# Shaping an antibody interface against an endospore appendage protein

The surface covered by this antibody Fv was a patch of β-strands and neighbouring loops, with exposed hydrophobic side chains set among polar and charged ones. It belonged to the endospore appendages core domain-containing protein from Bacillaceae. All structures and binding outcomes described here were computed, and none had experimental support.

Target sequence: MHGRKNGKQRPLCIAFPAPVSCPPCSSVCNVVCNEICGNILLNDRVMNLEIWKRGIIGKSTVTVAVFNSTMSNSSIKVTIIRVIGNPVEFIVPFGNTLSTTVDDAKSVIVSQENVGSTEGKYCLEVCFAVSG

Starting design: VH: QVQLQESGPGLVKPSQTLSLTCSFSGFSLASGQTSAGWIRQPSGKGLEWLAHILPNGTARYNPSLKSRLTISKDTSKNQVSLKITSVTAADTAVYFCAHMERGSYYYDYWGQGTLVTVSS VL: DIQMTQSTSSLSASVGDRVTITCRASQSDVYFLNWYQQKPGKAVKLLIYYINNLASGVPSRFSGSGSGTDYTLTISSLQQEDFATYFCQQTWAFPWTFGQGTKLEIK

Co-folded model of the target and the binder:
């Protein structure tokens, strides 16, 4: 019932990051955050890679960081699909790490802009509310 | 406003090389922020993707025609060109060029198309 | 190669109808899935990109949805100007491919 935030100062409905506000309630809402890290390898056969897909019902907030190696031939395009609204997109030049946080995320995709070999790493923090 | 205009020969004899040019206005190919592709449509049939030139000038081709296709760009003329060698009657179609923003994966602006007939 | 199939080649409907046009991919989860409208004598027009994102200047009666292998374009209240041929396209993997097209005819 109490998630990773056992040291909360008082039991409030903390709907981070799902609801805009947490009304007074008779139960405690918990936020669960998971860190997911992995490698990125893109080439002519694998131009696009879905590195995360929402697997639960309910809103998820994702903080995504993508590193593009100095050894890459191309920039990495990051596309974060939302359940509602336009995708959030940004480009990571080789040798750099860029990150963003997106509310109500459905999928995170990394794409190679140009032909060649592209390598990198990603880390995601996926946060969602669970009922107790 | 982005605009595209195809230019082609209209009539080509079998075995010859078909050359098409797409002229862009409303932005510069030299900016490196755009890419372009060629799509064709035989009469009464669907759309067939032919080729795409990426912002860095790298080409991608439909493998069913790859040995016959060459796509290139000329940033000084703001043009993208397509050549098809050894044409046959099967290459008779309306040819479209289409625009794509860097990092996008959809054709947001298309030309009106140009009809090319391969006939003796 | 990813094959895109529009099994319905022609569809008849009346002004005001809700119309659904389907597209099936030969593999799952084709997120770069786009819809285009072609009218005689006019340039092809982008309607929907990435399954469900409405392109600029496209009326809100157009919408897209889908997941897995099945994708749809919906026109919620058909207008006289909507009779055209509709194509789906995937840009997920090279070679990029189109469906065969669905011609929408007004009764």
């Amino acid at each position: 019932m109490h998630g990773r935030k056992n040291g909360k100062q008082r039991p409030l409905c903390i709907a981070f990051p799902a609801p805009v506000s947490c009304p007074p309630c008779s139960s405690v809402c918990n936020v669960v955050c998971n860190e997911i890290c992995g490698n990125i390898l893109l080439n002519d056969r694998v131009m696009n890679l879905e590195i995360w897909k929402r697997g639960i019902i309910g809103k998820s907030t994702v903080t995504v960081a993508v590193f593009n190696s100095t050894m890459s031939n191309s920039s990495i395009k990051v596309t974060i699909i939302r359940v509602i609204g336009n995708p959030v997109e940004f480009i990571v030049p080789f040798g750099n790490t860029l990150s963003t946080t997106v509310d109500d995320a459905k999928s995170v995709i990394v794409s190679q802009e140009n032909v060649g070999s592209t390598e990198g790493k990603y880390c995601l923090e996926v946060c969602f509310a669970v009922s107790g | 406003q982005v605009q595209l205009q195809e230019s082609g020969p209209g009539l080509v004899k079998p075995s010859q090389t078909l050359s098409l040019t797409c002229s862009f206005s409303g932005f510069s190919l030299a900016s490196g922020q755009t890419s372009a592709g060629w799509i064709r449509q035989p009469s009464g049939k669907g759309l067939e993707w032919l080729a795409h030139i990426l912002p860095n000038g790298t080409a991608r081709y439909n493998p069913s025609l790859k040995s016959r296709l060459t796509i290139s760009k000329d940033t000084s003329k703001n043009q993208v060109s397509l050549k098809i060698t050894s044409v046959t009657a099967a290459d008779t179609a309306v040819y479209f060029c289409a625009h794509m923003e860097r990092g996008s994966y959809y054709y947001d602006y298309w030309g009106q198309g140009t009809l090319v007939t391969v006939s003796s | 190669d990813i094959q895109m199939t529009q099994s319905t080649s022609s569809l008849s409907a009346s002004v005001g109808d809700r119309v659904t046009i389907t597209c099936r991919a030969s593999q799952s989860d084709v997120y770069f899935l786009n819809w285009y409208q072609q009218k005689p004598g006019k340039a092809v027009k982008l309607l929907i990109y990435y399954i469900n994102n409405l392109a600029s200047g496209v009326p809100s009666r157009f919408s897209g949805s889908g997941s897995g292998t099945d994708y749809t374009l919906t026109i919620s209240s058909l207008q006289q100007e909507d009779f055209a041929t509709y194509f789906c396209q995937q840009t997920w993997a090279f070679p990029w491919t189109f469906g065969q097209g669905t011609k929408l005819e007004i009764k």

Residues were numbered sequentially along each chain, not by an antibody scheme. Binder residues carry the label VH or VL, and unlabelled residues are the target's.

In the starting model, CDR-H2 lay against the target loop bearing Asn114 and Val115, while CDR-H3 engaged Lys77 and the stretch from Ser111 to Glu113. CDR-L1 and CDR-L3 covered Met47, Asn48, Glu50, Lys53 and Ile109, and CDR-L2 rested on Pro87. Each candidate was built from and compared with the baseline, meaning the best design up to that point.

## 1. VH Ser104→Gly

Given VH Ser104→Gly, the model expected diminished binding. This CDR-H3 serine had only grazed Lys77, and the candidate could not be placed reliably on the target, so contacts did not explain the loss. Glycine allows more backbone freedom and may have loosened the loop. The starting design remained the baseline.

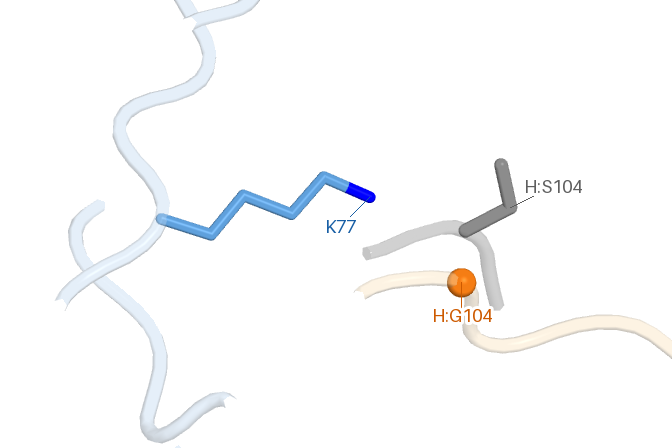
VH Ser104→Gly beside Lys77, with the old side chain in gray, the new one in orange and the target's residues in blue. The close-ups each come from a single predicted structure, whose polar contacts are dashed; the discussion ignores those that don't recur across predictions.

## 2. VL Asp29→Tyr

Here VL Asp29→Tyr was examined, and predicted binding was diminished by it. The CDR-L1 aspartate had formed a salt bridge with Lys53, whereas the tyrosine candidate gave no trustworthy bound structure. The mutation both removed a charge and added a large ring, and that bulk may have fitted poorly here. The aspartate stayed.

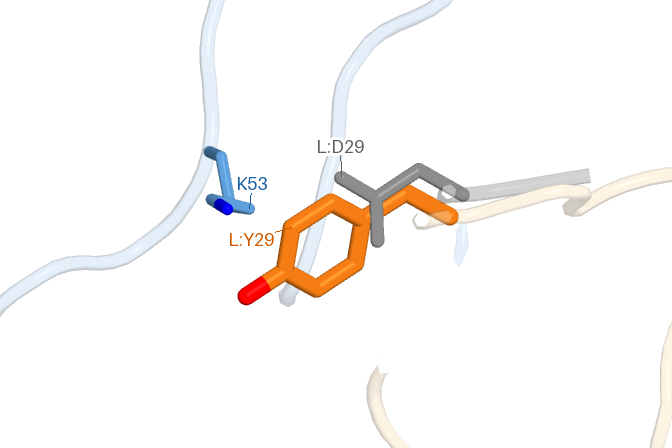
VL Asp29→Tyr beside the target's Lys53.

## 3. VL Asn52→Ile/VL Phe94→Glu

Judged against the baseline, VL Asn52→Ile/VL Phe94→Glu conferred greatly diminished predicted binding. VL Asn52 in CDR-L2 had scarcely reached Val83, while VL Phe94 in CDR-L3 had rested against Met47. The new contacts were too uncertain to read. Putting a carboxylate beside a hydrophobic methionine was a plausible cause, although neither mutation was tested alone. Both were dropped.

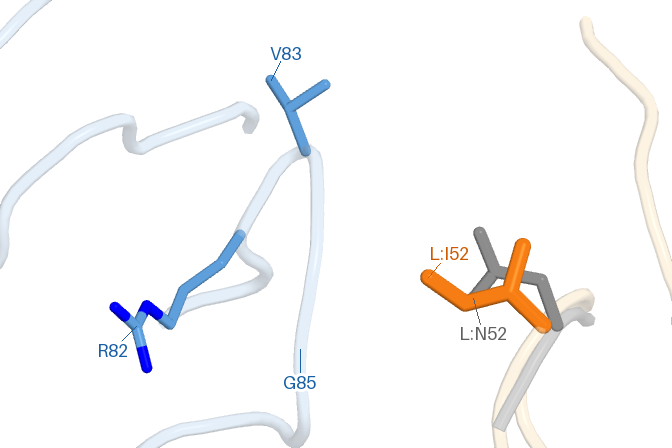
VL Asn52→Ile with the target's Arg82, Val83 and Gly85.

## 4. VL Phe94→Tyr

Given VL Phe94→Tyr, the model expected essentially unaltered binding. Tyrosine lay against Met47 as phenylalanine had, suggesting that the ring supplied the useful contact and the hydroxyl was tolerated. Elsewhere, VH Arg102 gained contact with Ile91, and VL Asp29 lost its salt bridge with Lys53. The baseline kept phenylalanine.

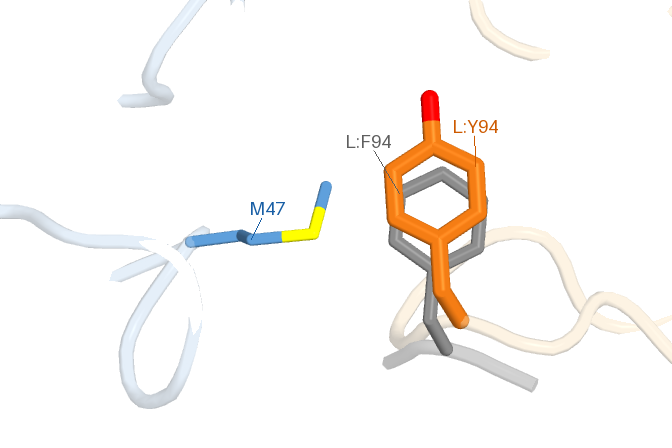
VL Phe94→Tyr beside the target's Met47.

## 5. VH Tyr105→Thr/VL Phe32→Thr

When VH Tyr105→Thr/VL Phe32→Thr was examined, predicted binding fell sharply. VH Tyr105 in CDR-H3 had pressed against Ser111 and hydrogen-bonded to the backbone of Gln112. VL Phe32 in CDR-L1 had covered Asn48 and Ile109.

No dependable binding arrangement emerged with the threonines. Their short, branched side chains probably could not fill the space left by the rings, but the loss could not be apportioned between them. Both aromatic residues were retained.

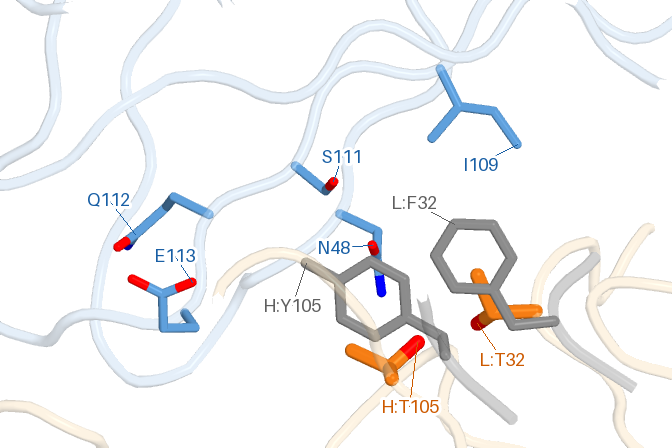
VH Tyr105→Thr/VL Phe32→Thr with the target's Asn48, Ile109, Ser111, Gln112 and Glu113.

## 6. VH Leu54→Trp

Judged against the baseline, VH Leu54→Trp conferred greatly improved predicted binding. The CDR-H2 leucine had contacted Asn114, and tryptophan extended across both Asn114 and Val115. VH Arg60 also came against Asp44, and VH Tyr105 against Met47.

The broad, flat indole probably covered this target loop more fully, offering a surface suited to both an amide and a small hydrophobic side chain. This candidate became the baseline.

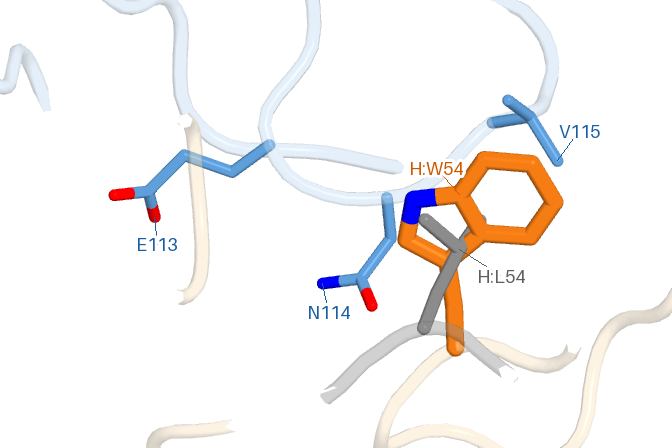
VH Leu54→Trp with the target's Glu113, Asn114 and Val115.

## 7. VH Tyr105→His/VL Tyr31→Phe

Given VH Tyr105→His/VL Tyr31→Phe, the model expected diminished binding. VH Tyr105 had contacted Met47 and Ser111 and hydrogen-bonded to the Gln112 backbone, but histidine only brushed Asn48, Ser111 and Gln112. In CDR-L1, VL Tyr31 had lain against Ile109, and phenylalanine reached Glu50 and Ile81 as well.

The contacts pointed to the shorter reach of histidine as the likelier cost, though the pairing left this unproven. Neither mutation was carried forward.

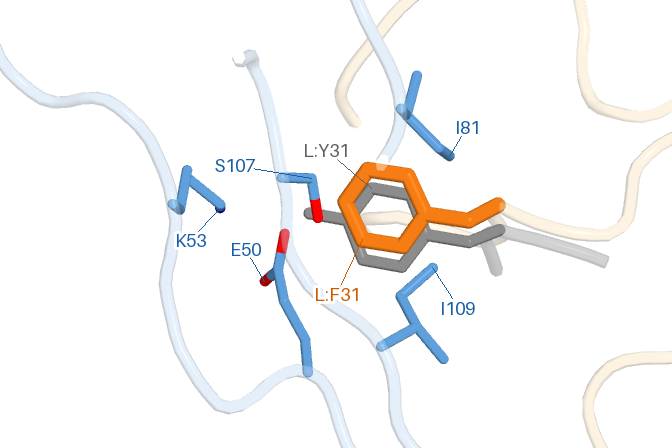
VL Tyr31→Phe with the target's Glu50, Lys53, Ile81, Ser107 and Ile109.

## 8. VH Arg102→Gly/VH Tyr105→Arg

Here VH Arg102→Gly/VH Tyr105→Arg was examined, and it reduced predicted binding. Glycine gave up the packing and salt bridge that VH Arg102 had made from CDR-H3 to Glu113. Arginine at VH 105 kept a hydrogen bond to the Gln112 backbone and added one to Asn48, but no longer lay against Met47 or Ser111.

Elsewhere, VH Ser104 gained a hydrogen bond to Lys77, VL Tyr49 met Pro87 and VL Tyr50 met Thr79, while VH Arg60 left Asp44. The additions apparently did not repay the lost charge pair and ring packing. The baseline stood.

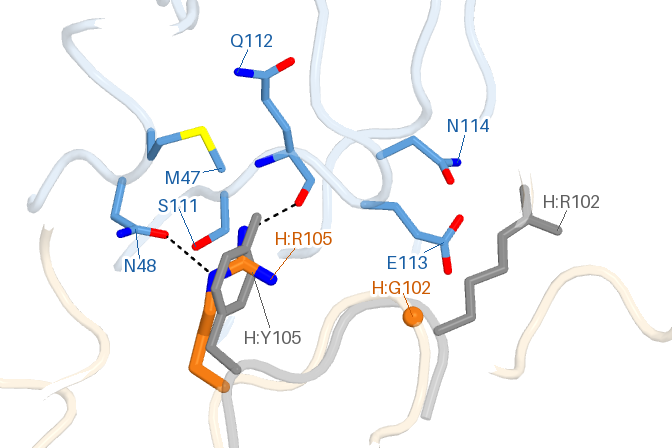
VH Arg102→Gly/VH Tyr105→Arg with the target's Met47, Asn48 and Ser111 through Asn114.

## 9. VH Trp54→Arg

Compared with the baseline, VH Trp54→Arg gave much weaker predicted binding. Tryptophan had covered Asn114 and Val115, and with arginine the model settled on no reliable complex. Although also large, arginine is flexible and charged, and probably made a poor substitute for a broad neutral surface, even with Glu113 nearby. Tryptophan was kept.

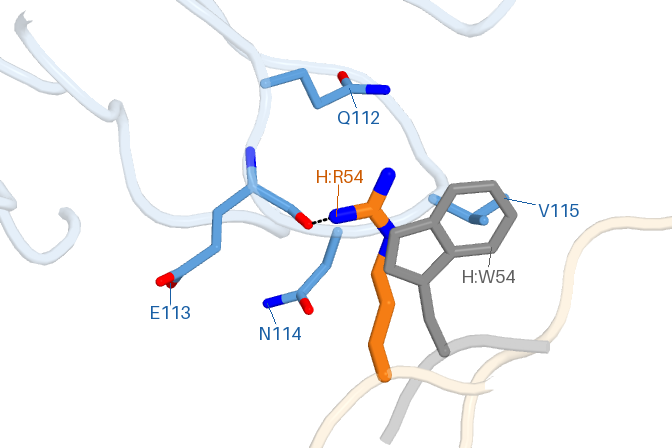
VH Trp54→Arg with the target's Gln112, Glu113, Asn114 and Val115.

## 10. VH Thr58→Ala/VH Gly103→Trp

Given VH Thr58→Ala/VH Gly103→Trp, the model expected diminished binding. In CDR-H2, threonine had touched Val115, whereas alanine touched Asn114. In CDR-H3, tryptophan preserved glycine's backbone hydrogen bond to Lys77 and added packing against Ser75, Lys77, Ile91 and Glu113.

VH Trp54 exchanged its contact with Val115 for one with Glu113, and VL Tyr50 met Pro87, but VH Asn56 lost Asn114 and VH Arg60 lost Asp44. Accommodating the new ring may have disturbed the seating of CDR-H2. The pair was not adopted.

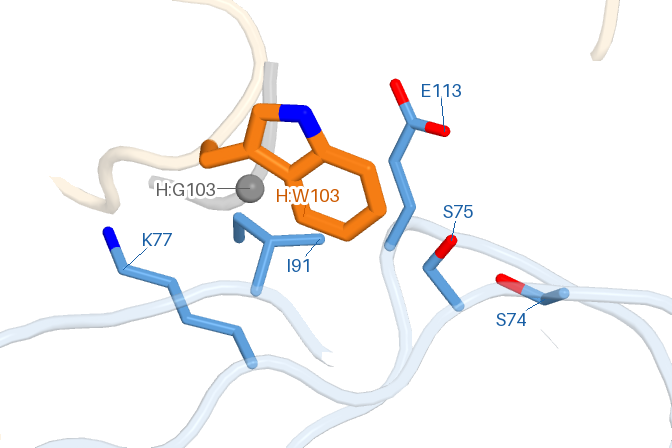
VH Gly103→Trp with the target's Ser74, Ser75, Lys77, Ile91 and Glu113.

## 11. VH Gly103→Trp

Here VH Gly103→Trp was examined alone, and predicted binding was greatly diminished. Tryptophan again kept the backbone bond to Lys77 and spread over Ser75, Lys77, Ile91 and Glu113. Meanwhile, VH Trp54 lost Val115, VH Asn56 lost Asn114 and VH Tyr105 lost Met47.

A large side chain thus seemed to gain local contacts at the expense of more valuable ones elsewhere. Comparison with candidate 10 suggested that VH Thr58→Ala had softened this penalty, without showing that it would help alone. Glycine remained.

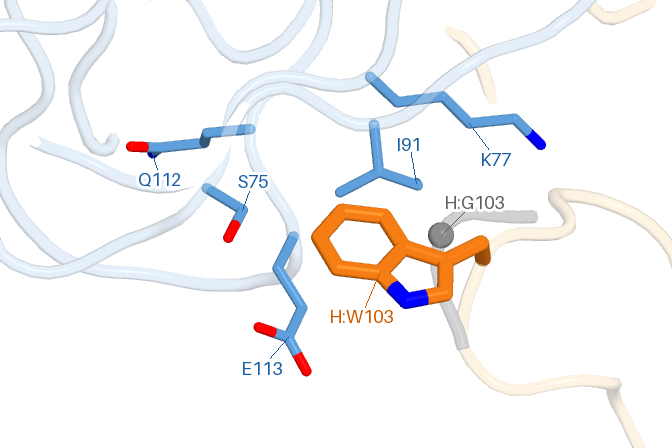
VH Gly103→Trp with the target's Ser75, Lys77, Ile91, Gln112 and Glu113.

## 12. VL Asn53→Gln

Judged against the baseline, VL Asn53→Gln conferred improved predicted binding. Both CDR-L2 amides rested on Pro87, and elsewhere VH Tyr105 lost its contact with Ser111, so the contacts did not account for the gain. Glutamine's extra methylene may have allowed a more comfortable fit against the proline ring. The mutation joined VH Trp54 in the baseline.

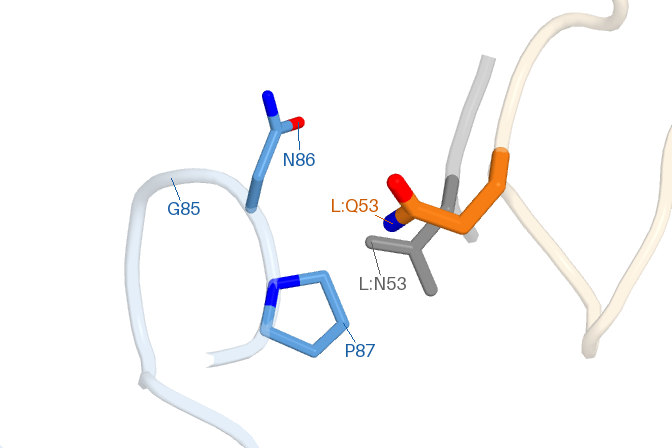
VL Asn53→Gln with the target's Gly85, Asn86 and Pro87.

## 13. VH Pro55→Phe/VH Arg60→Ala

Given VH Pro55→Phe/VH Arg60→Ala, both in CDR-H2, the model expected improved binding. Proline had only skimmed Asn114, while phenylalanine lay against Glu113 and Asn114. In the baseline, arginine had contacted Asp44 and Val115 and formed a salt bridge with Asp44; alanine merely grazed Val115.

VH Trp54 gained a hydrogen bond to the Glu113 backbone, and VH Tyr105 met Asn48 and Ser111, although VL Phe32 lost Ser111 and VL Trp96 lost Met47. Wider aromatic cover of the loop may have outweighed the lost salt bridge, but neither mutation could be credited separately. Both were carried forward.

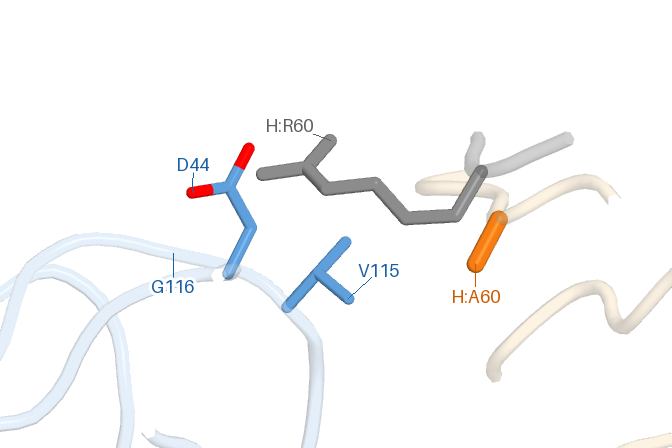
VH Arg60→Ala with the target's Asp44, Val115 and Gly116.

## 14. VL Asp29→Asn

Here VL Asp29→Asn was examined, and predicted binding was essentially unaffected. Aspartate had paired with Lys53 but also sat near the negatively charged Glu50. Asparagine made only marginal contact with Lys53. Removing the charge may have cancelled an attraction and a repulsion together, with little change in size. The baseline was unchanged.

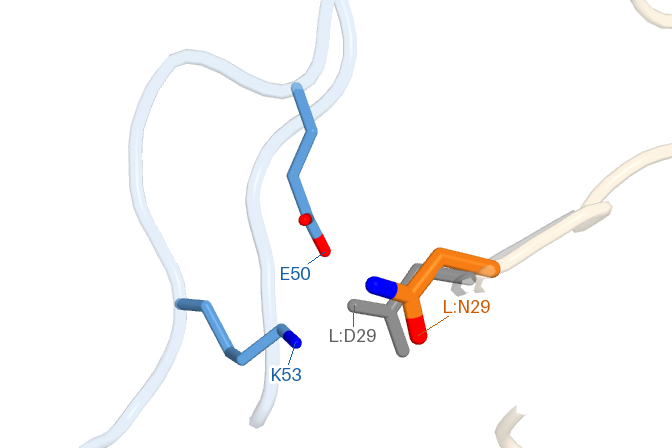
VL Asp29→Asn with the target's Glu50 and Lys53.

## 15. VH Trp54→Ser/VH Tyr105→Met

Relative to the baseline, VH Trp54→Ser/VH Tyr105→Met conferred diminished predicted binding. Serine still touched Asn114 and, along with VH Thr58, gained a hydrogen bond to the Val115 backbone. However, it lost tryptophan's packing against Val115 and its bond to the Glu113 backbone.

Methionine only brushed Asn48, where tyrosine had contacted Asn48 and Ser111 and bonded to the Gln112 backbone. The new polar contacts apparently could not replace the rings, though each mutation's share was unresolved. Both were set aside.

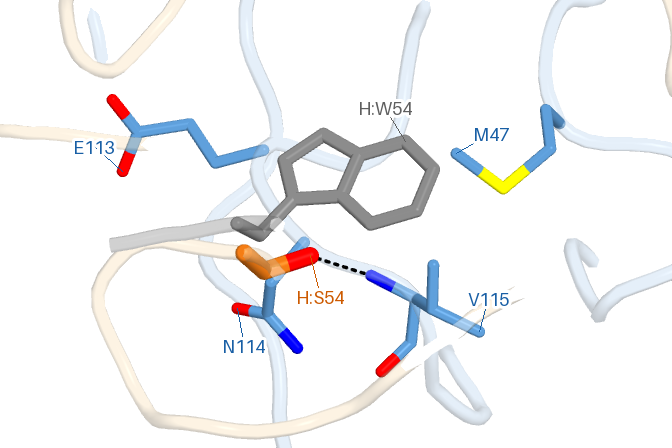
VH Trp54→Ser with the target's Met47, Glu113, Asn114 and Val115.

## 16. VL Asp29→Glu

Given VL Asp29→Glu, the model expected about the same binding. Glutamate kept the salt bridge with Lys53 without aspartate's close approach to Glu50, while VH Arg102 lost its packing against Glu113. Any relief of repulsion seemed either small or offset elsewhere. Aspartate was retained.

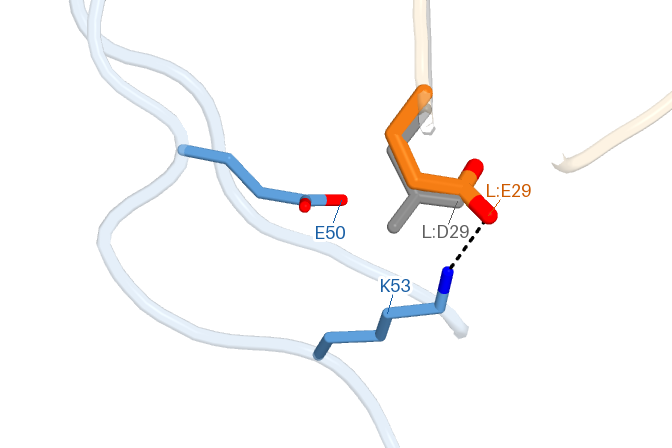
VL Asp29→Glu with the target's Glu50 and Lys53.

## 17. VH Ser35→Asn/VH Trp54→Tyr

Here VH Ser35→Asn/VH Trp54→Tyr was examined, and predicted binding was enhanced by it. The CDR-H1 serine had made no consistent target contact, and asparagine just reached Glu113. Tyrosine preserved tryptophan's cover of Asn114 and Val115, and lay against Glu113 instead of hydrogen-bonding to its backbone.

The smaller ring may have fitted well beside VH Phe55, or asparagine may have supported the surrounding loops; their effects were not separated. This candidate became the baseline.

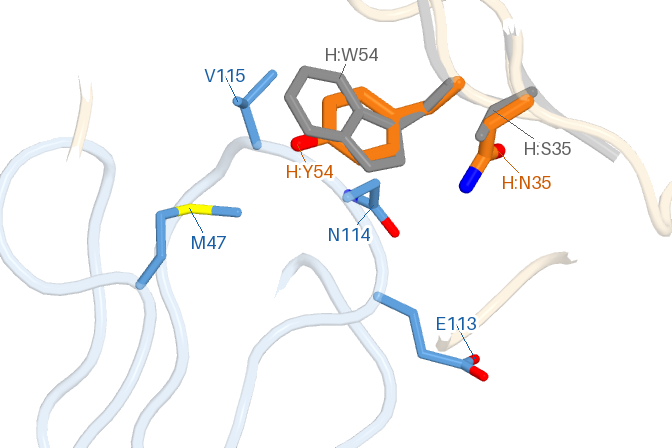
VH Ser35→Asn/VH Trp54→Tyr with the target's Met47, Glu113, Asn114 and Val115.

## The resulting design and the target's preferences

Candidate 17 ranked best overall, with a confidently modelled interface and far better predicted binding than the start. It carried VH Ser35→Asn/Leu54→Tyr/Pro55→Phe/Arg60→Ala and VL Asn53→Gln.

Final design: VH: QVQLQESGPGLVKPSQTLSLTCSFSGFSLASGQTNAGWIRQPSGKGLEWLAHIYFNGTAAYNPSLKSRLTISKDTSKNQVSLKITSVTAADTAVYFCAHMERGSYYYDYWGQGTLVTVSS VL: DIQMTQSTSSLSASVGDRVTITCRASQSDVYFLNWYQQKPGKAVKLLIYYINQLASGVPSRFSGSGSGTDYTLTISSLQQEDFATYFCQQTWAFPWTFGQGTKLEIK

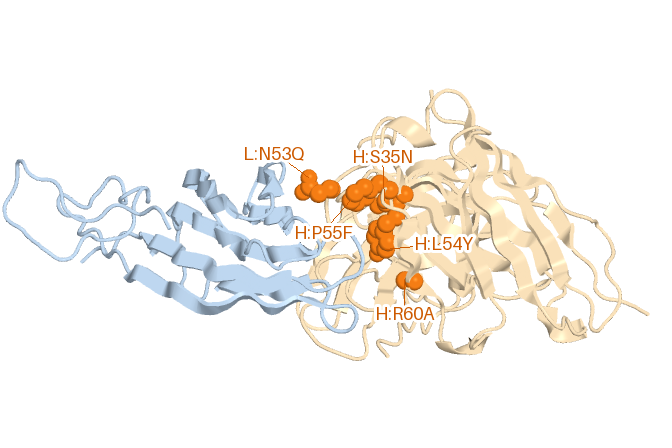
The whole final complex, with the target in pale blue, the binder in pale orange and side chains differing from the start as orange spheres.

The predictions favored aromatic cover of the target loop from Glu113 to Val115. The clearest case was VH 54, suited by tryptophan or, together with VH Asn35, by tyrosine. VH Phe55 paired with VH Ala60 extended that cover, alongside VH Asn56 and VH Thr58. In CDR-H3, the favored arrangement kept VH Arg102 paired with Glu113, a compact VH Gly103 beside Lys77, and VH Tyr105 both packing and bonding to the Gln112 backbone. Every replacement of that tyrosine ranked lower, though each came with another mutation.

On the light chain, the predictions favored glutamine at VL 53 against Pro87 and accepted either phenylalanine or tyrosine at VL 94 against Met47. VL Tyr31, VL Phe32 and VL Trp92 kept aromatic surfaces over the strands around Asn48 and Ile109, while VL 29 tolerated aspartate, asparagine or glutamate.

The predictions argued against arginine at VH 54, tryptophan at VH 103, glycine at VH 104 and tyrosine at VL 29. Less directly, they disfavored a negative charge facing Met47, and trading well-seated aromatic rings for small or flexible side chains even when new hydrogen bonds formed.